# A nanobody against a Paenibacillus HTH cro/C1-type domain-containing protein

The target, an HTH cro/C1-type domain-containing protein from Paenibacillus: MRVTRGRCLLQDWIDSKGWTQAEYAKRSGRPKRIISHFCNNERVMKPEDEYAASLIFDCRMEDLHEWIVVQDDKE

The starting nanobody, numbered sequentially rather than by an antibody scheme: QVQLVETGGGLVQPGGSLRLSCAASGFTLRFYSMGWARQVPGKGLEWVSYISPSGRAYYQDSVKGRFTISRDNAKSTVYLQMNSLKPEDTAVYYCATVQRVESGGVYFDSWGQGTQVTVSS

Folding the sequences together gives this model.
């Protein structure tokens, strides 16, 4: 089995709260420029960023990205 | 357009059970906390239960242990299993998106049309 990280969903989560990226930046303690880079797929969220988001949105860390799972033909 | 449609209400005897369903459309359910509120005759609107995007469930004290909220994001549906129903559970039940939660209450944003639940001998 192979797993590939897809699109970052941070903007969708921010939008679900009716927030701006600036509001999320304030709550997460990260600069707005970094938040914009996550949302635009210009920078990959670190585990700490995913965990912080999971606490803020009350979601799981894996919910911050789309995932593509490819099953192997044989073991 | 955001739409929430409740089904599964009806007349039931005390001690009985009902399962409410809430079909959501016009938005991506997985990003939202969802909940149930009820309009009790002679009382105001009160929250019943809500469920976070991670699936964490919260309940009003009066229903804890008897009601179970769940969600199926793939089907865009929220459920409320109501067991051990009492006459005081008689109300119109609404499905809603959760705007915010404070120590004094749960605040809802978008609402369904509601479904009547009547618990009577």
């Amino acid at each position: 089995m192979r797993v590939t990280r897809g699109r970052c969903l941070l903007q969708d989560w921010i939008d679900s709260k009716g927030w701006t990226q600036a509001e999320y930046a304030k709550r997460s303690g990260r600069p707005k420029r970094i938040i914009s880079h996550f949302c635009n797929n210009e920078r990959v969220m670190k585990p700490e960023d995913e965990y912080a988001a999971s606490l803020i949105f009350d979601c799981r860390m894996e919910d911050l990205h789309e995932w593509i799972v490819v099953q192997d033909d044989k073991e | 357009q955001v739409q929430l449609v409740e089904t599964g209400g009806g007349l039931v005897q005390p001690g009985g059970s009902l399962r409410l369903s809430c079909a959501a459309s016009g938005f991506t359910l997985r990003f939202y906390s969802m909940g149930w509120a009820r309009q009790v005759p002679g009382k105001g609107l009160e929250w019943v239960s809500y469920i976070s995007p991670s699936g964490r469930a919260y309940y009003q004290d009066s229903v804890k242990g008897r009601f179970t909220i769940s969600r199926d994001n793939a089907k865009s549906t929220v459920y409320l299993q109501m067991n051990s129903l009492k006459p005081e559970d008689t109300a119109v039940y609404y499905c809603a998106t959760v705007q915010r939660v404070e120590s004094g209450g749960v605040y809802f944003d978008s609402w369904g049309q509601g479904t009547q639940v009547t618990v009577s001998s």

All structures and binding outcomes described here are computational predictions, not measurements.

## CDR2 and the target's Asp58 loop

The first step is S54G. The binder's Ser54, in CDR2, hydrogen-bonds to the target's Asp58 through both backbone and side chain, and rests against Cys59. The binder bearing S54G is predicted to perform like the starting design, which remains the running best. Gly54 keeps only the backbone-to-backbone bond, suggesting that the serine side chain adds little.

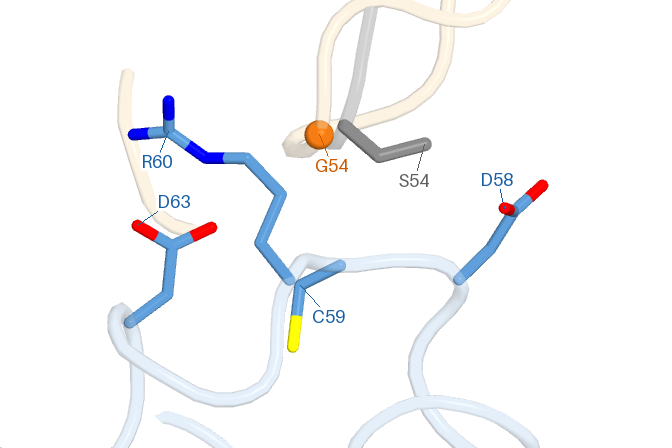
S54G near the target's Asp58, Cys59, Arg60 and Asp63, with the old side chain gray, the new one orange and target residues blue. These views use one predicted model apiece and draw its polar contacts as dashes; a bond that most other predictions lack is treated as absent in the text.

## CDR1 and the helix carrying Trp13

F31I changes the binder's Phe31, which lies against the target's Leu9, Asp12 and Trp13 and makes a backbone hydrogen bond to Ser16. The substitution is expected to weaken binding greatly. No reliable pose emerges, perhaps because a short, branched side chain cannot cover the surface that a flat ring does.

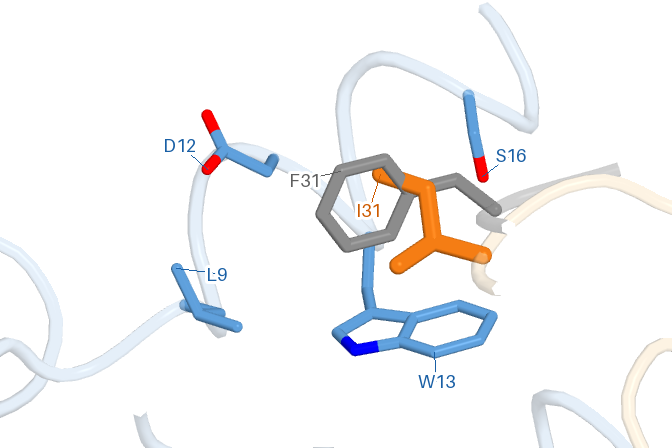
F31I beside the target's Leu9, Asp12, Trp13 and Ser16.

F31W+S52T enlarges that ring and also alters the binder's Ser52, which touches the target's Asp58. The pair yields a binder predicted to grip far less firmly than the running best. Its placement is uncertain. The bulkier tryptophan may not fit, but neither substitution is tested alone, so threonine could also be responsible.

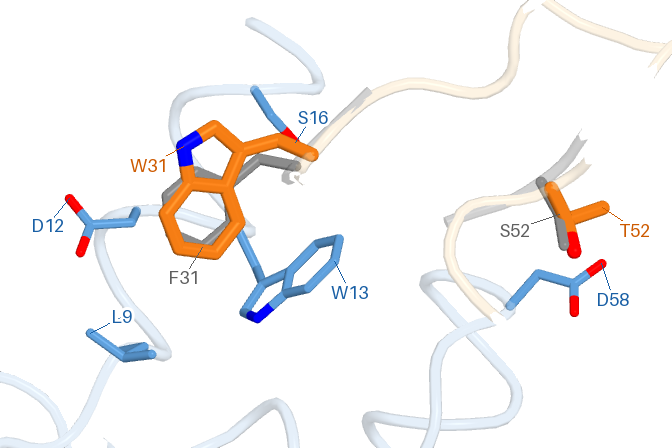
F31W+S52T with the target's Leu9, Asp12, Trp13, Ser16 and Asp58.

Y32L replaces the binder's Tyr32, which leans on the target's Ser16. It is worth a look because it sharply impairs predicted binding. The complex cannot be modelled with confidence; the aromatic ring may support the shape of CDR1 in a way leucine cannot.

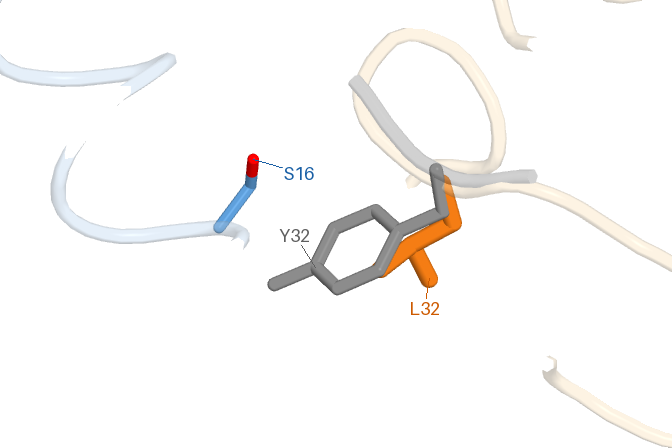
Y32L next to the target's Ser16.

## CDR3 and CDR1 around the helical face

R100K exchanges the binder's Arg100, a CDR3 residue with no lasting target contact. The variant is predicted to bind more strongly than the running best, and takes its place. Lys100 keeps the positive charge and likewise makes no stable contact, so the contacts leave the gain unexplained.

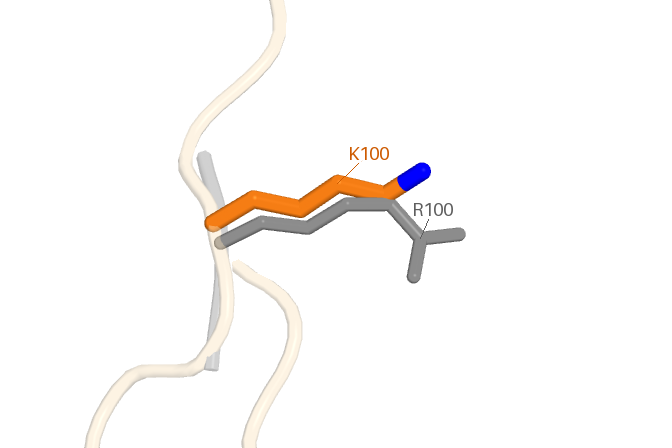
R100K, with no target residue near enough to show.

F31L puts leucine where the binder's phenylalanine meets the target's Leu9, Asp12 and Trp13. This binder is predicted to engage the target far less tightly than the running best does. It finds no dependable pose, which suggests that hydrophobicity alone cannot stand in for the ring.

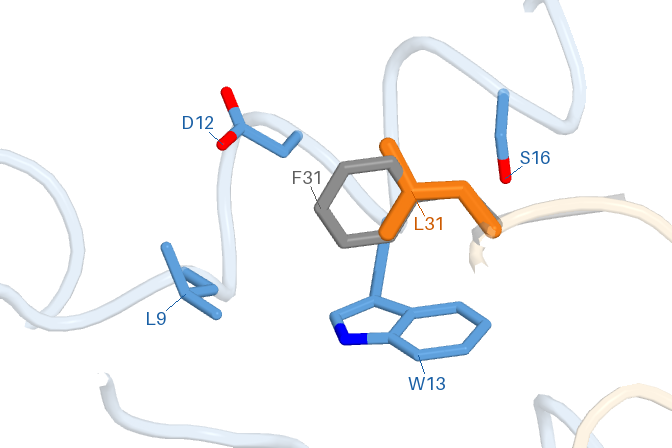
F31L beside the target's Leu9, Asp12, Trp13 and Ser16.

V101S+E102Y alters two CDR3 residues, neither in steady contact with the target. The binder bearing both is predicted to perform about like the running best, and is not kept. Tyr102 settles against the target's Arg27 and the binder's Gln99 hydrogen-bonds to the Ser16 backbone, while Ser101 stays free. Added contacts need not bring a net gain.

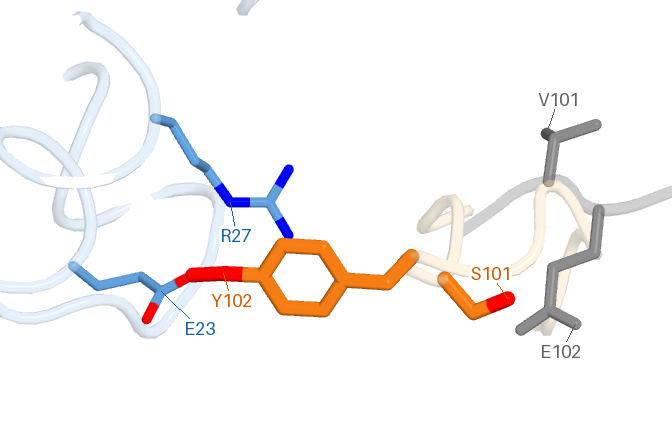
V101S+E102Y near the target's Glu23 and Arg27, with the old binder laid onto the new pose.

Y32R swaps the binder's tyrosine against the target's Ser16 for a flexible, charged residue. It is expected to weaken binding severely. Arg32 still touches Ser16, but the binder's Arg30 loses its salt bridge to the target's Asp63. As with leucine, removing the ring may unsettle CDR1.

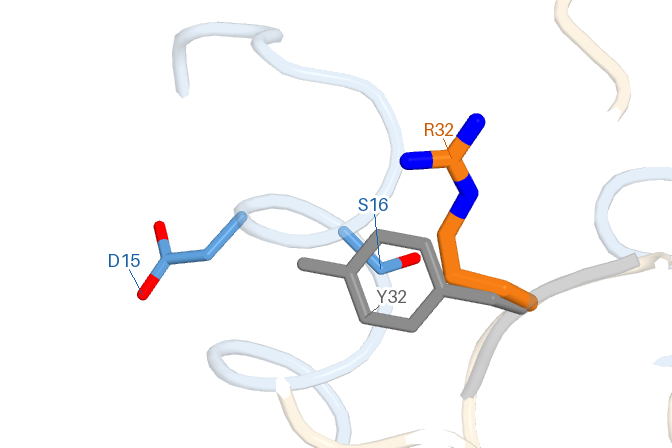
Y32R with the target's Asp15 and Ser16.

## CDR2 and Arg30 beside Asp58 and Asp63

S52D+G105D changes the binder's Ser52, against the target's Asp58, and Gly105, which has no regular target contact. It yields a binder predicted to grip more firmly, which becomes the running best. Asp52 touches Asp58 despite their like charges, Asp105 makes no steady contact, and the binder's Ser54 loses its side-chain hydrogen bonds to Asp58. These contacts do not account for the gain, and neither substitution can be credited alone.

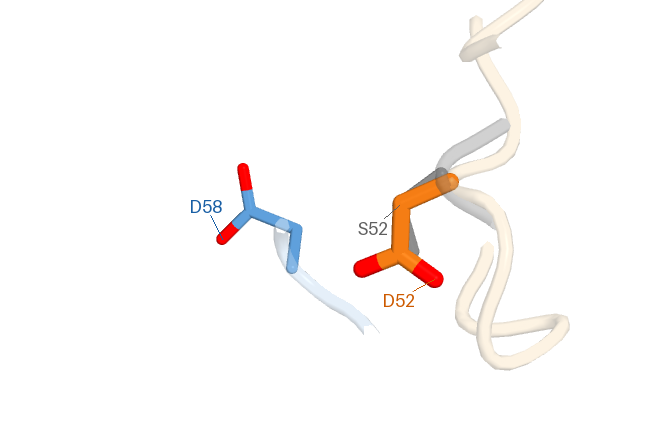
S52D beside the target's Asp58.

P53I replaces the binder's Pro53, which nestles against the target's Trp13, Asp58 and Cys59. The step is instructive because it greatly impairs modelled binding. No trustworthy pose results. Proline probably both fixes the CDR2 turn and fits compactly between the target's helix and loop.

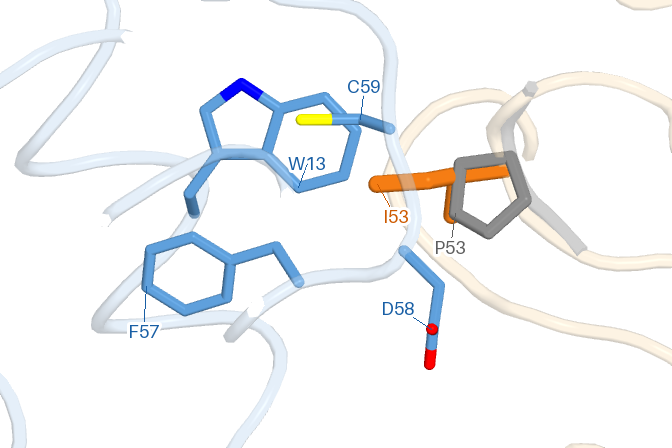
P53I laid onto the earlier design's pose, with the target's Trp13, Phe57, Asp58 and Cys59.

S54G returns, now that the binder's Ser54 offers only its backbone bond to the target's Asp58 and contact with Cys59. The variant is predicted to bind about as strongly as the running best, which stays unchanged. Gly54 gives up the Cys59 contact but preserves the bond, which needs no side chain.

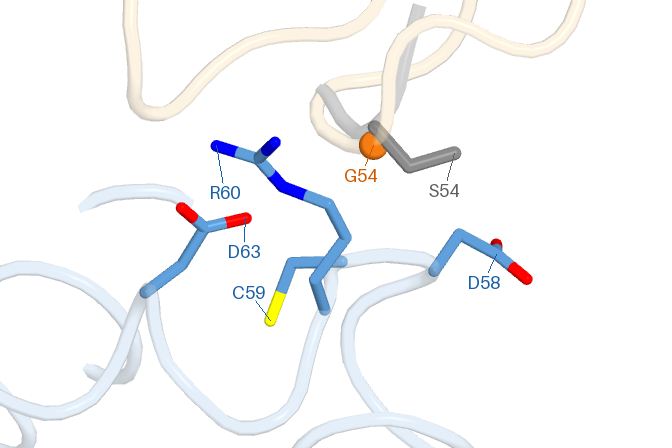
S54G near the target's Asp58, Cys59, Arg60 and Asp63.

R30L changes the binder's Arg30, which by now only grazes the target's Leu9, Trp13 and Asp63. This binder is predicted to engage the target much less tightly than the running best does. Its pose is unresolved. Such slight contacts hardly explain the loss, though a positive charge may help on approaching this acidic surface.

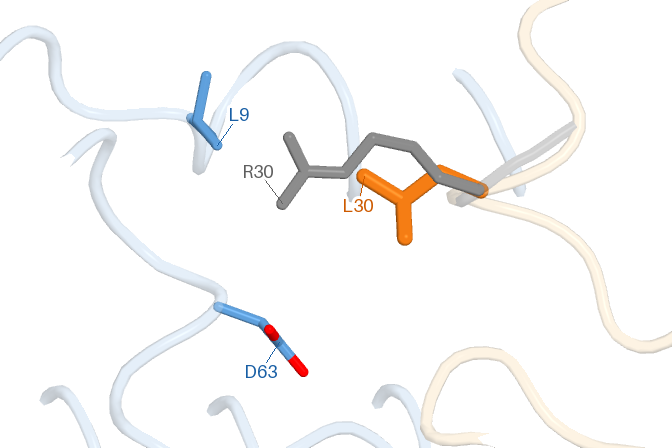
R30L laid onto the earlier design's pose, with the target's Leu9 and Asp63.

## The margins of CDR2 and CDR3

A57T alters the binder's Ala57, a CDR2 residue without sustained target contact. The binder bearing it is predicted to perform like the running best, and it is set aside. Thr57 also stays clear of the target, which probably explains the tolerance.

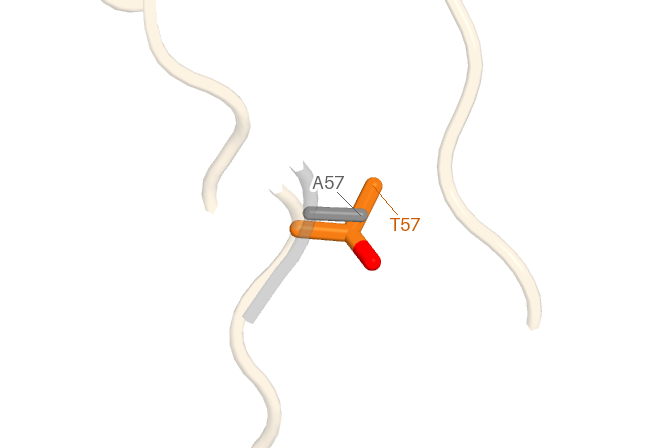
A57T, with no target residue close by.

E102D shortens the binder's Glu102, which has no steady partner on the target. It is expected to leave binding about as it is, and is not carried forward. Asp102 retains the charge and likewise finds no partner.

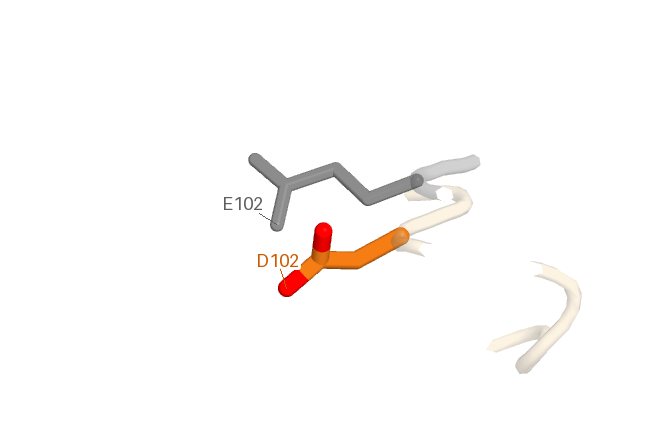
E102D, with no target residue within range.

V101D puts a charge in place of the binder's Val101, also without a stable target contact. It yields a binder predicted to grip more firmly, and this becomes the running best. Asp101 itself forms no lasting contact, but the binder's Lys100 gains a salt bridge to the target's Asp58, and Gln99 hydrogen-bonds to the Ser16 backbone. The effect seems indirect, perhaps a repositioning of CDR3. The Gln99 bond also appeared with V101S+E102Y without benefit, so the salt bridge is the likelier contributor.

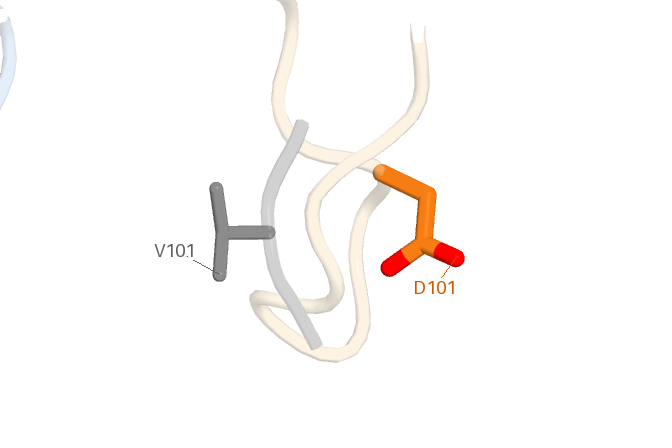
V101D with the old binder laid onto the new pose and no target residue near enough to show.

## Contacts with Trp13, Arg27 and Asp58

F31L is tried in this background, where the binder's Phe31 still covers the target's Leu9, Asp12 and Trp13. It merits attention because it again impairs predicted binding heavily. No credible pose forms, so the added CDR3 contacts apparently cannot compensate for the ring.

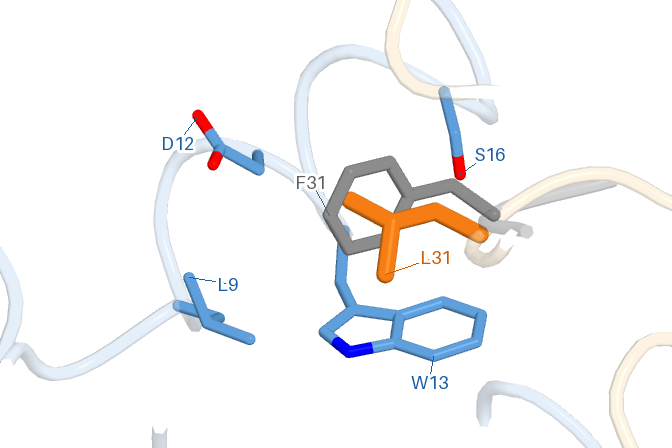
F31L with the target's Leu9, Asp12, Trp13 and Ser16.

F31D+E102N replaces the same ring and the binder's Glu102, which now forms a salt bridge with the target's Arg27 while lying near the like-charged Glu23. The variant is predicted to bind far less strongly than the running best. Its position on the target is uncertain. Aspartate would bring a negative charge beside the target's Asp12, and asparagine cannot form the salt bridge. Earlier results point toward position 31, but this step does not separate the two.

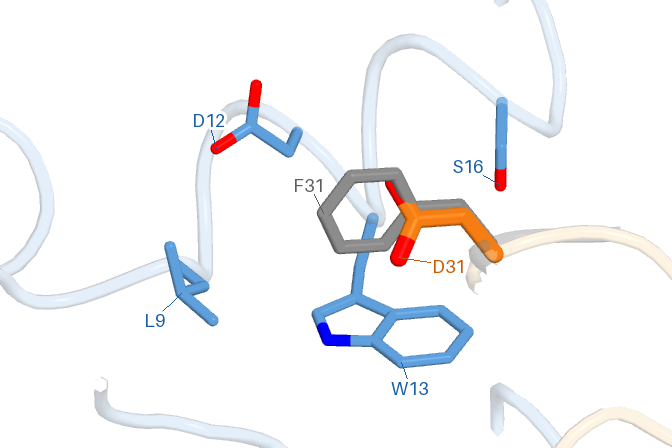
F31D laid onto the earlier design's pose, with the target's Leu9, Asp12, Trp13 and Ser16.

S54G again removes the binder's serine, which touches the target's Cys59 and shares a backbone bond with Asp58. This binder is predicted to engage the target about as tightly as the running best does, and serine stays. The backbone bond persists, as in both earlier backgrounds.

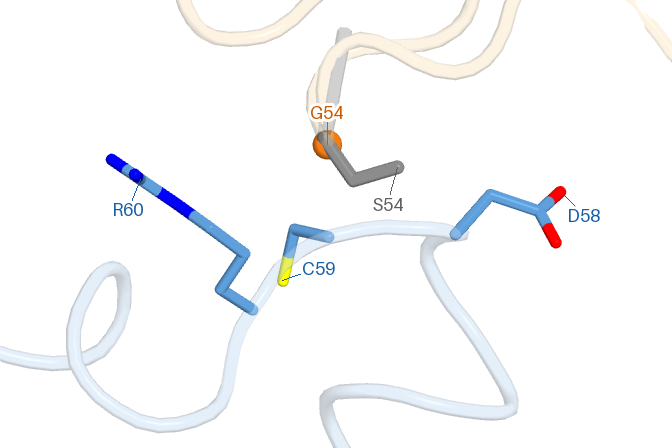
S54G near the target's Asp58, Cys59 and Arg60.

## The whole interface

The best design overall carries S52D+R100K+V101D+G105D. It has a confidently modelled interface and is predicted to bind far better than the starting nanobody.

Its sequence: QVQLVETGGGLVQPGGSLRLSCAASGFTLRFYSMGWARQVPGKGLEWVSYIDPSGRAYYQDSVKGRFTISRDNAKSTVYLQMNSLKPEDTAVYYCATVQKDESGDVYFDSWGQGTQVTVSS

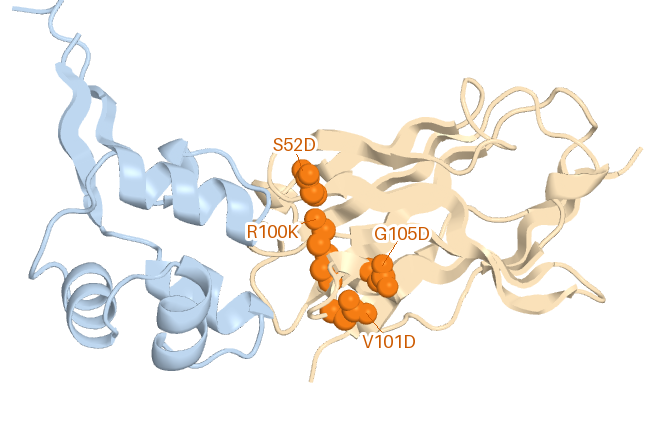
The final complex, with the target pale blue, the binder pale orange and side chains that differ from the start as orange spheres.

The predictions favor a binder with Phe31 over the target's Leu9, Asp12 and Trp13, an aromatic Tyr32 against Ser16, and a compact Pro53 between Trp13 and the Asp58 loop. They also favor keeping the binder's Arg30, despite its faint contacts. At position 54, the backbone bond to the target's Asp58 appears to be enough, with either serine or glycine.

In CDR3, they favor Lys100 paired with the target's Asp58, with an acidic Asp101 beside it. The binder's Gln99 and Glu102 reach the target's Ser16 and Arg27, although their individual worth is unestablished, and Asp52 and Asp105 are supported only as a pair. The changes to avoid are aliphatic replacements at binder positions 30, 31, 32 and 53, arginine at 32, and probably tryptophan or an acid at 31.